# Minibinder variants against an XRE family transcriptional regulator

The target is an XRE family transcriptional regulator from Actinomycetota.

Target sequence: MPTRPSQNDPERVSAWAAHRRTVGDNIRRLRISCGLTQEALALQSGVTRNVLLAVEHGRRGLLYERLFDIADALGVPASRLLDSHNESGEGLRTADSGDSAQPL

Starting binder sequence: SDEMRRLIYFLQRQLRRMSGEKARRGRVQALQALKLYEHFEASGGRDRGLLRHLEKLVRFMYRSFKKGPKKKDLEVIRIAREMIRALKRIRNQ

Predicted structure:
Amino acid sequence: MPTRPSQNDPERVSAWAAHRRTVGDNIRRLRISCGLTQEALALQSGVTRNVLLAVEHGRRGLLYERLFDIADALGVPASRLLDSHNESGEGLRTADSGDSAQPL
Amino acid sequence: SDEMRRLIYFLQRQLRRMSGEKARRGRVQALQALKLYEHFEASGGRDRGLLRHLEKLVRFMYRSFKKGPKKKDLEVIRIAREMIRALKRIRNQ
Repeated sequence: MPTRPSQNDPERVSAWAAHRRTVGDNIRRLRISCGLTQEALALQSGVTRNVLLAVEHGRRGLLYERLFDIADALGVPASRLLDSHNESGEGLRTADSGDSAQPL
Repeated sequence: SDEMRRLIYFLQRQLRRMSGEKARRGRVQALQALKLYEHFEASGGRDRGLLRHLEKLVRFMYRSFKKGPKKKDLEVIRIAREMIRALKRIRNQ
């Protein structure tokens, strides 16, 4: 994938890949937890199935507008798609979870 | 209006009064159920694949709410059970 010269830093590229994995994993887990297929989420969010597949696998990024579309379709604030989850750290937030994040 | 649409509206109203992750997923599931049912109706009842997908979704929701149910989950469970019964009647037409 071509990158701009200022973006050839291996640490930056590695961080981007980690961010894509985080977002993709979050979307996939939330979608599965709802019992939705990728096609159903695509229809609900307006993001094409091909883009959604690539995003869930961490192969592509998203325009930030598309994050809001996906978050709305999953009934969560967009921040839930961006949250890093550390399997060991996820339990630290159960009492303060986003479960109380209500749609207005 | 028809039984399935009434059940989906009751489901949506119950879920709006609830909080938590299960309720959030339920609201997403209820909206998807409505869309599947509307597309099934638009097909004149001919697209049996949509009916099957709807039944799978409702059963998924039912199982999810039956795990460690809280008091407010019981109404969702009751509505989901009635939806399954209604879908069986539609399938037999």

All structures and changes in binding described here are computational predictions, not measurements.

## Helix 2 and an outlying site on helix 3

The binder mutation Gly49Arg is predicted to be severely damaging relative to the starting design. Gly49, on helix 3, has no stable contact with the target, yet the variant cannot be placed on it reliably. The contacts do not explain this result, and the mutation is not kept.

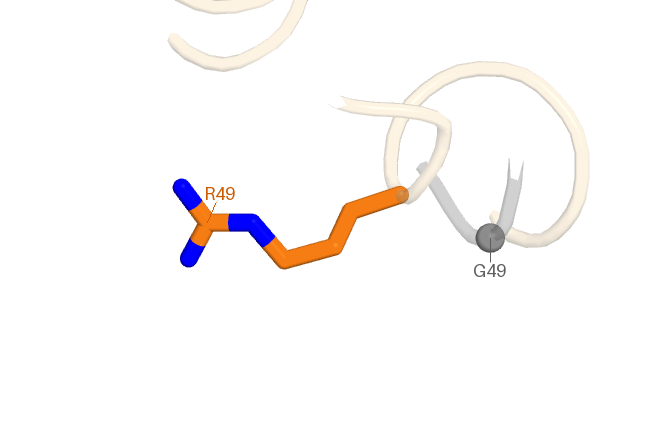
Gly49Arg overlaid on the earlier pose, with the old side chain gray and the new one orange; target residues, blue in other close-ups, are too distant to appear. Only one of the repeated predictions is pictured each time, with dashes for its possible hydrogen bonds; only those that persist from model to model count as bonds in the text.

Glu21Met lowers predicted affinity and is also set aside. Glu21, on binder helix 2, forms a salt bridge with target Arg80, whereas the variant has no well-defined binding position. Methionine is uncharged, so loss of the ion pair is a plausible cause.

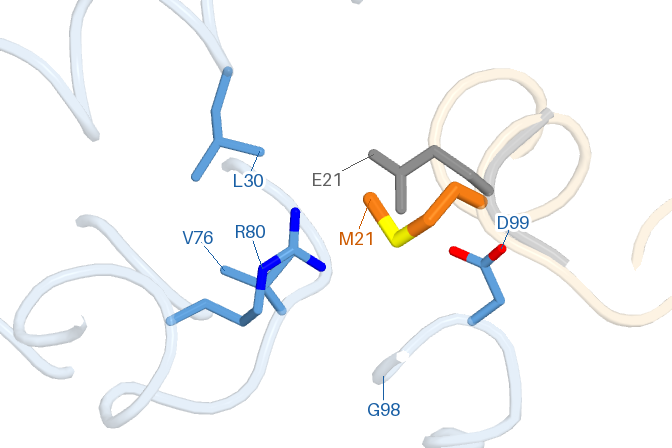
Glu21Met overlaid on the earlier pose, near target Leu30, Val76 and Arg80.

Together, Arg24Glu, Gln29Phe, Gln32Arg and Phe60Met make binding far less likely, by the model. In the starting binder, Arg24 and Gln29 hydrogen-bond to the backbone of target Leu74 and Cys34, respectively, while Gln32 rests on target Leu36 and Ala40, and Phe60 covers target Ser33 through Gly35. No dependable complex emerges for the variant. Lost hydrogen-bond donors may contribute, but no single mutation can be blamed, and none is retained.

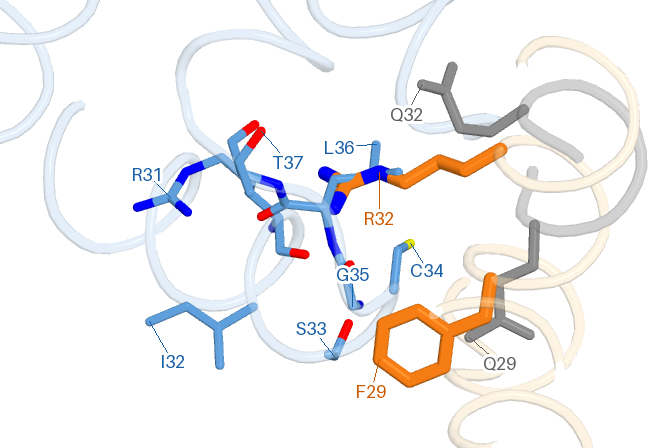
Gln32Arg and Gln29Phe overlaid on the earlier pose, beside target Arg31 through Thr37.

With Glu21Gln, predicted affinity is much lower than that of the starting design, which remains the best so far. The binder's placement is again uncertain. Glutamine has nearly the shape of glutamate but cannot form the salt bridge with target Arg80, so both replacements suggest that the negative charge matters.

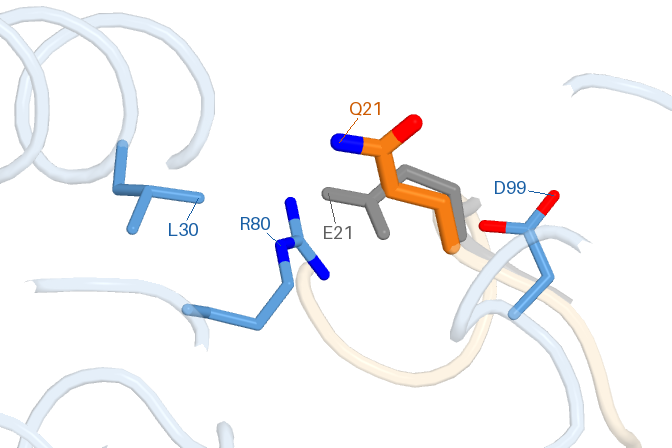
Glu21Gln overlaid on the earlier pose, with target Leu30, Arg80 and Asp99.

## Helix 2 opposite target Gln44

Leu31Arg is predicted to be advantageous. Binder Leu31 lies against target Gln44, and arginine replaces that packing with a hydrogen bond. A long polar side chain probably suits this amide better than a hydrocarbon does. The variant becomes the best design so far.

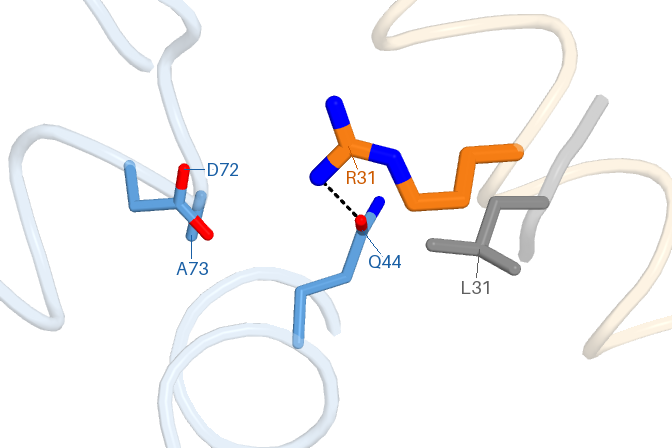
Leu31Arg with target Gln44, Asp72 and Ala73.

Adding Lys35Arg sharply decreases predicted affinity. Binder Lys35 packs against target Leu43 and Gln44; arginine instead hydrogen-bonds to Gln44 and the Leu43 backbone. The binder shifts, its Val28 leaves target Leu36, and its Gln32 loses a hydrogen bond to target Gln44. Accommodating the broad guanidinium group appears to cost more than the new bonds return, and lysine stays.

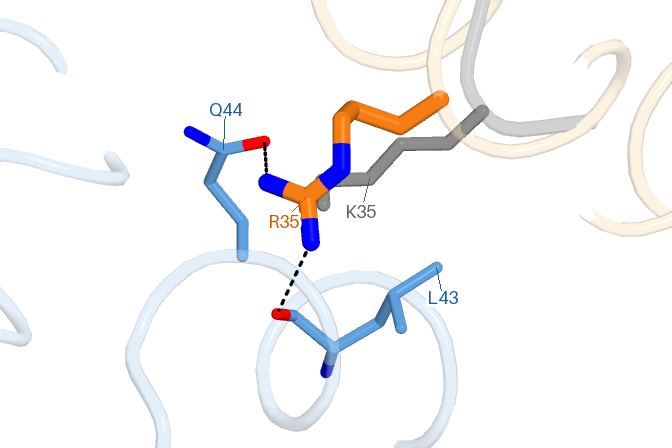
Lys35Arg with target Leu43 and Gln44.

The Gln32Val variant is predicted to bind more tightly. Binder Gln32 contacts target Leu36, Ala40 and Gln44, hydrogen-bonding to the last; valine keeps only the packing against Leu36 and Gln44. Elsewhere, binder Leu36 gains contact with target Leu43, and binder His53 with target Thr37 and Glu39, although binder Arg24 and Val28 lose some packing. A compact nonpolar residue may let the surfaces settle together more closely. Gln32Val is carried forward with Leu31Arg.

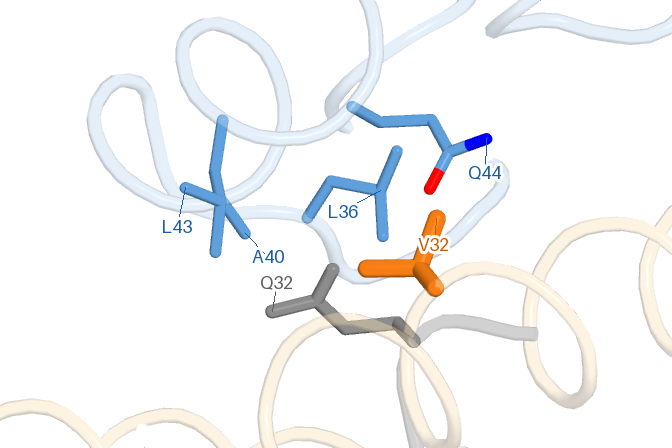
Gln32Val among target Leu36, Ala40, Leu43 and Gln44.

## The start of helix 2 and the binder's loops

Asp2Asn, Arg24Tyr, Arg25Ile and Gly49Arg jointly increase predicted affinity, and all four enter the best design so far. Binder Arg24 hydrogen-bonds to the backbone of target Leu74 but sits near the like charge of target Arg80. Tyrosine removes that charge, bonds to the backbone of target Gly75 and lies against target Arg93 and Leu104. Binder Ile25 contacts target Cys34, where arginine touches both Ser33 and Cys34. Binder Val32 also gains contact with target Ala40, while binder Val28 loses target Cys34.

Binder positions 2 and 49 make no lasting contact before or after. Reduced repulsion and new packing could explain the gain, but the individual contributions are unresolved. In particular, Gly49Arg, predicted to be very damaging alone in the starting design, cannot be assumed to help.

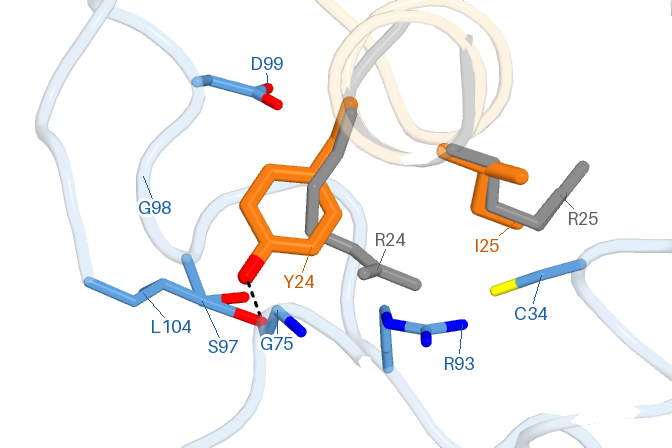
Arg24Tyr and Arg25Ile near target Cys34, Gly75, Arg93 and Leu104, with the old binder overlaid on the new pose.

Gly20Asn leaves predicted affinity essentially unchanged and is not adopted. Neither residue at this binder loop position engages the target steadily. The pose moves and binder Arg31 gains a hydrogen bond to the backbone of target Asp72, without evident benefit.

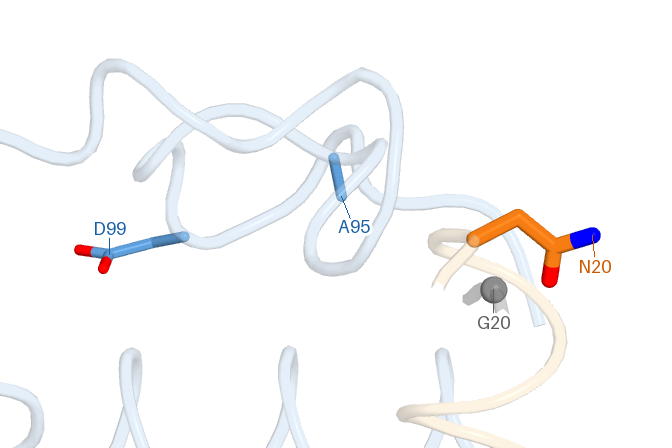
Gly20Asn with target Ala95 and Asp99.

## Helix 3 and the adjoining face of helix 2

A variant combining Val32His, Lys35Val, Lys56Asn and Leu57Gln is predicted to bind much more weakly. In a shifted pose, binder His32 trades target Ala40 for Leu41 and hydrogen-bonds to the backbone of target Ala73. Binder Val35 keeps target Leu43 but loses Gln44. On binder helix 3, Asn56 gives up a marginal contact with target Thr37, and Gln57 still meets target Leu36.

Although binder Arg31 gains packing against target Gln44, binder Leu36 separates from target Leu43, and binder His53 loses its hydrogen bond to target Thr37. More polar side chains around the nonpolar target Leu36 may be unfavorable, but the four effects cannot be separated. The set is discarded.

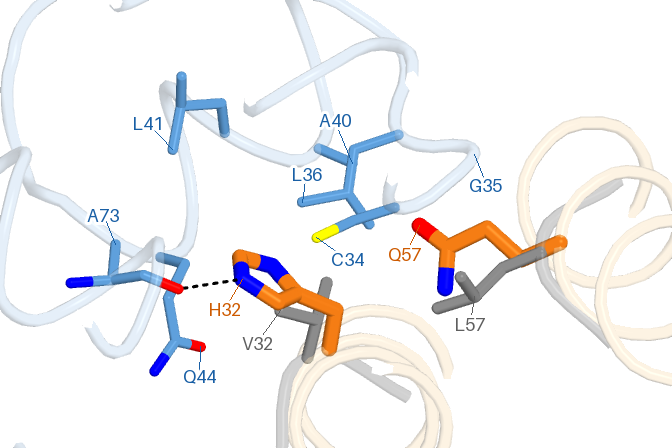
Val32His and Leu57Gln with target Leu36, Ala40, Leu41, Gln44 and Ala73.

Predicted affinity decreases with Phe60His. Binder Phe60 spans target Ser33, Cys34 and Gly35, where a helix ends in a loop. Histidine adds a hydrogen bond to the backbone of target Ile32 but no longer covers Ser33, and binder Val32 loses target Ala40. The bond apparently does not make up for a smaller, more polar ring, so phenylalanine remains.

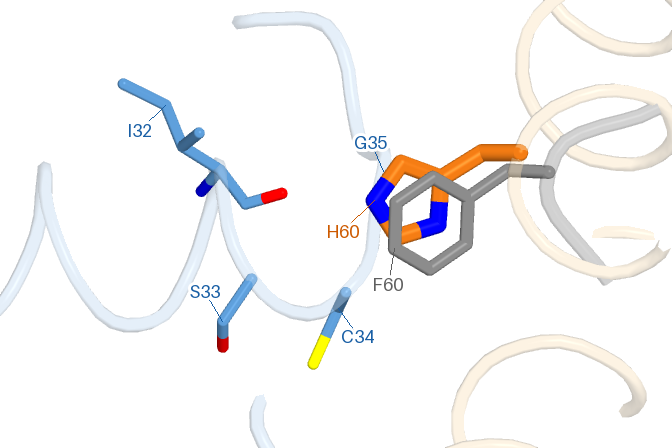
Phe60His beside target Ile32, Ser33, Cys34 and Gly35.

Phe60Leu is predicted to be strongly damaging and is rejected. Of the target residues under the phenyl ring, leucine reaches only Gly35. The binder moves, and its His53 no longer hydrogen-bonds to target Thr37. Hydrophobicity alone seems insufficient here without a broad, flat surface.

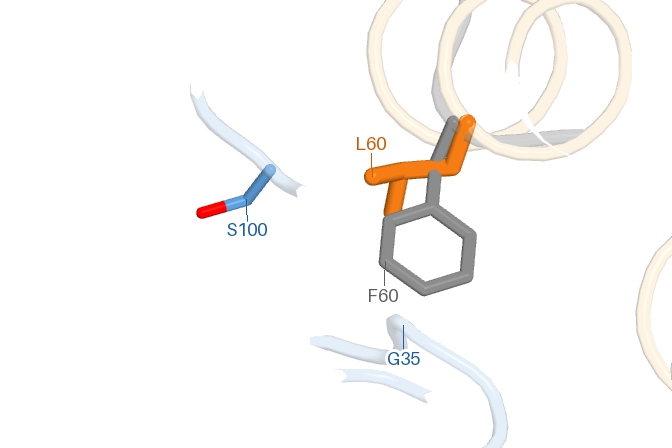
Phe60Leu with target Gly35 and Ser100, the old binder overlaid on the new pose.

Arg59Lys is predicted to be tolerated, with no clear gain, and is not carried forward. Both side chains are positive, and neither holds a contact with the target. Binder Arg31 gains a hydrogen bond to the backbone of target Asp72, while binder Val32 loses touch with target Ala40.

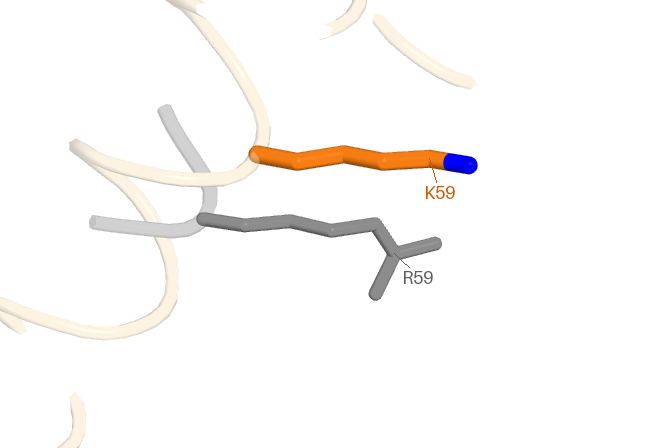
Arg59Lys, with no target residue near enough to be drawn.

The Lys35Tyr variant is much less likely to bind, by the model. Like lysine, tyrosine contacts target Leu43 and Gln44, but the pose changes. Binder Glu21 now meets target Arg93, and binder Arg31 bonds to the backbone of target Asp72 and Ala73, while binder Val32 and Leu36 lose target Ala40 and Leu43, respectively. As with arginine, a bulkier group seems to disturb neighboring packing, and Lys35 is retained.

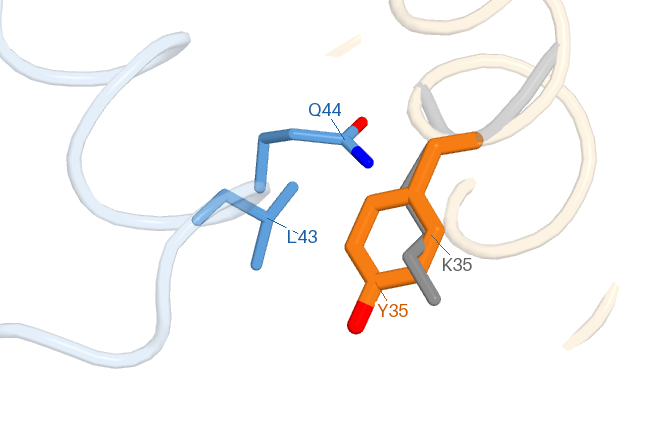
Lys35Tyr with target Leu43 and Gln44, the old binder overlaid on the new pose.

For Phe60Ala, predicted affinity is far lower than in the best design so far, which stands. The methyl group only grazes target Gly35, contact with target Ser33 and Cys34 disappears, and the binder shifts. This agrees with the histidine and leucine variants in suggesting that the whole patch needs covering.

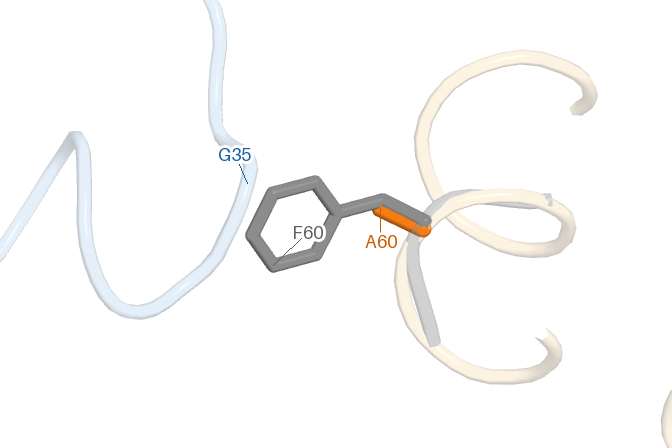
Phe60Ala with target Gly35, the old binder overlaid on the new pose.

Combining Ser19Val, Gly20Asp, Lys56Arg and Phe60Trp greatly decreases predicted affinity, and none is kept. Beforehand, binder Ser19 and Gly20 have no consistent target contacts, Lys56 brushes target Thr37, and Phe60 covers target Ser33 through Gly35. Afterward, the model finds no reliable arrangement of the complex. Tryptophan may be too large, but the accompanying mutations leave that uncertain.

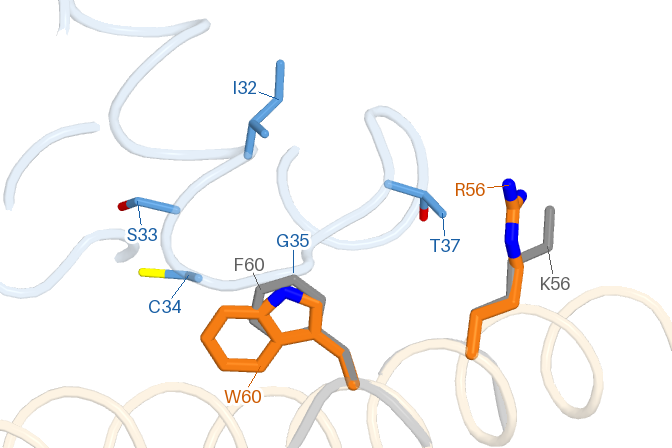
Phe60Trp and Lys56Arg overlaid on the earlier pose, near target Ile32 through Gly35 and Thr37.

His53Asn is predicted to bind about as tightly as the best design so far. Binder His53 hydrogen-bonds to target Thr37 and packs against it and target Glu39. Asparagine bonds to both but packs only against Glu39, and binder Val32 loses target Ala40. Either polar side chain appears to suit this site, and histidine stays.

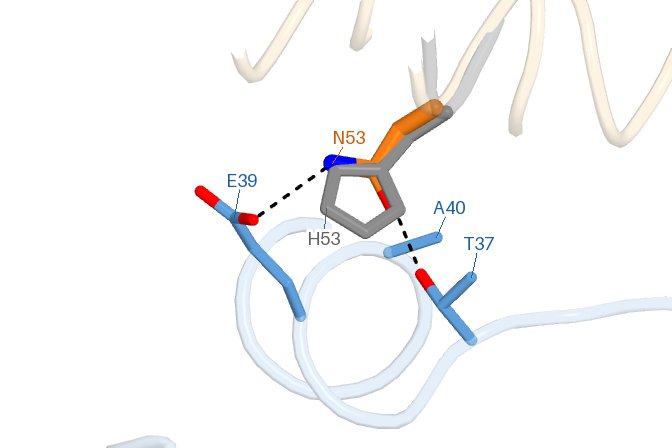
His53Asn with target Thr37, Glu39 and Ala40.

## The edge of the helix 2 interface

Arg31Lys makes no appreciable difference to predicted affinity and is not adopted. In the best design so far, binder Arg31 only skims target Gln44, Asp72 and Gly75, and lysine has similarly light contact with the first two. A long, positive side chain of either kind seems adequate.

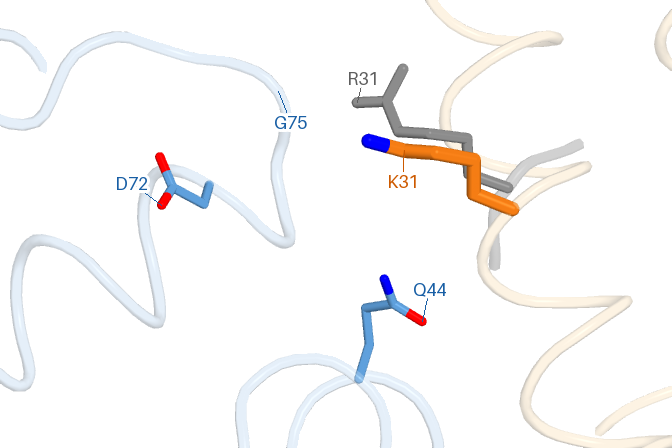
Arg31Lys with target Gln44, Asp72 and Gly75.

Arg27Leu is predicted to be neutral and is likewise left out. Binder Arg27 makes only glancing contact with target Gly98, and leucine has no persistent partner, suggesting that this position contributes little to the interface.

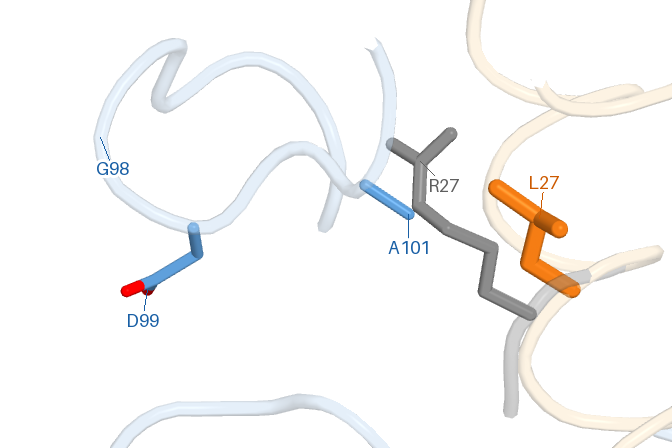
Arg27Leu with target Gly98, Asp99 and Ala101.

## The complete interface

The best design overall carries Asp2Asn, Arg24Tyr, Arg25Ile, Leu31Arg, Gln32Val and Gly49Arg. It is predicted to bind far more tightly than the starting design, and its interface is modelled with confidence.

Final binder sequence: SNEMRRLIYFLQRQLRRMSGEKAYIGRVQARVALKLYEHFEASGGRDRRLLRHLEKLVRFMYRSFKKGPKKKDLEVIRIAREMIRALKRIRNQ

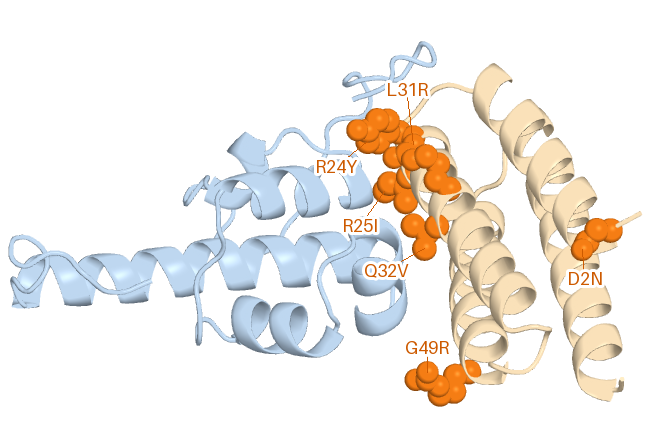
The whole final complex, with the target pale blue, the binder pale orange and side chains that differ from the start as orange spheres.

The predictions favor a binder that lays two helices across target Ser33 through Gln44, with helix 2 also reaching target Leu74 and Gly75. They prefer phenylalanine at binder position 60 to cover target Ser33 through Gly35, a compact valine at 32 against target Leu36, Ala40 and Gln44, and lysine at 35 along target Leu43 and Gln44. Binder Ile25, Val28, Leu36, His39 and Leu57 supply the surrounding packing, and binder Gln29 bonds to the backbone of target Cys34, though none of these is tested alone.

Around this center, the model favors a long, positive residue at binder position 31 and accepts histidine or asparagine at 53 to hydrogen-bond with target Thr37. Binder Tyr24 and Ile25 are favored as part of a group of mutations. Glutamate is preferred at binder position 21 in the starting design, although its salt bridge with target Arg80 is not among the final contacts.

The predictions argue against neutralizing binder Glu21, placing bulkier groups at position 35, or making position 60 smaller or more polar. At 35 and 60, added hydrogen bonds accompany lower predicted affinity when packing is lost, so the model favors preserving the close fit of both helices.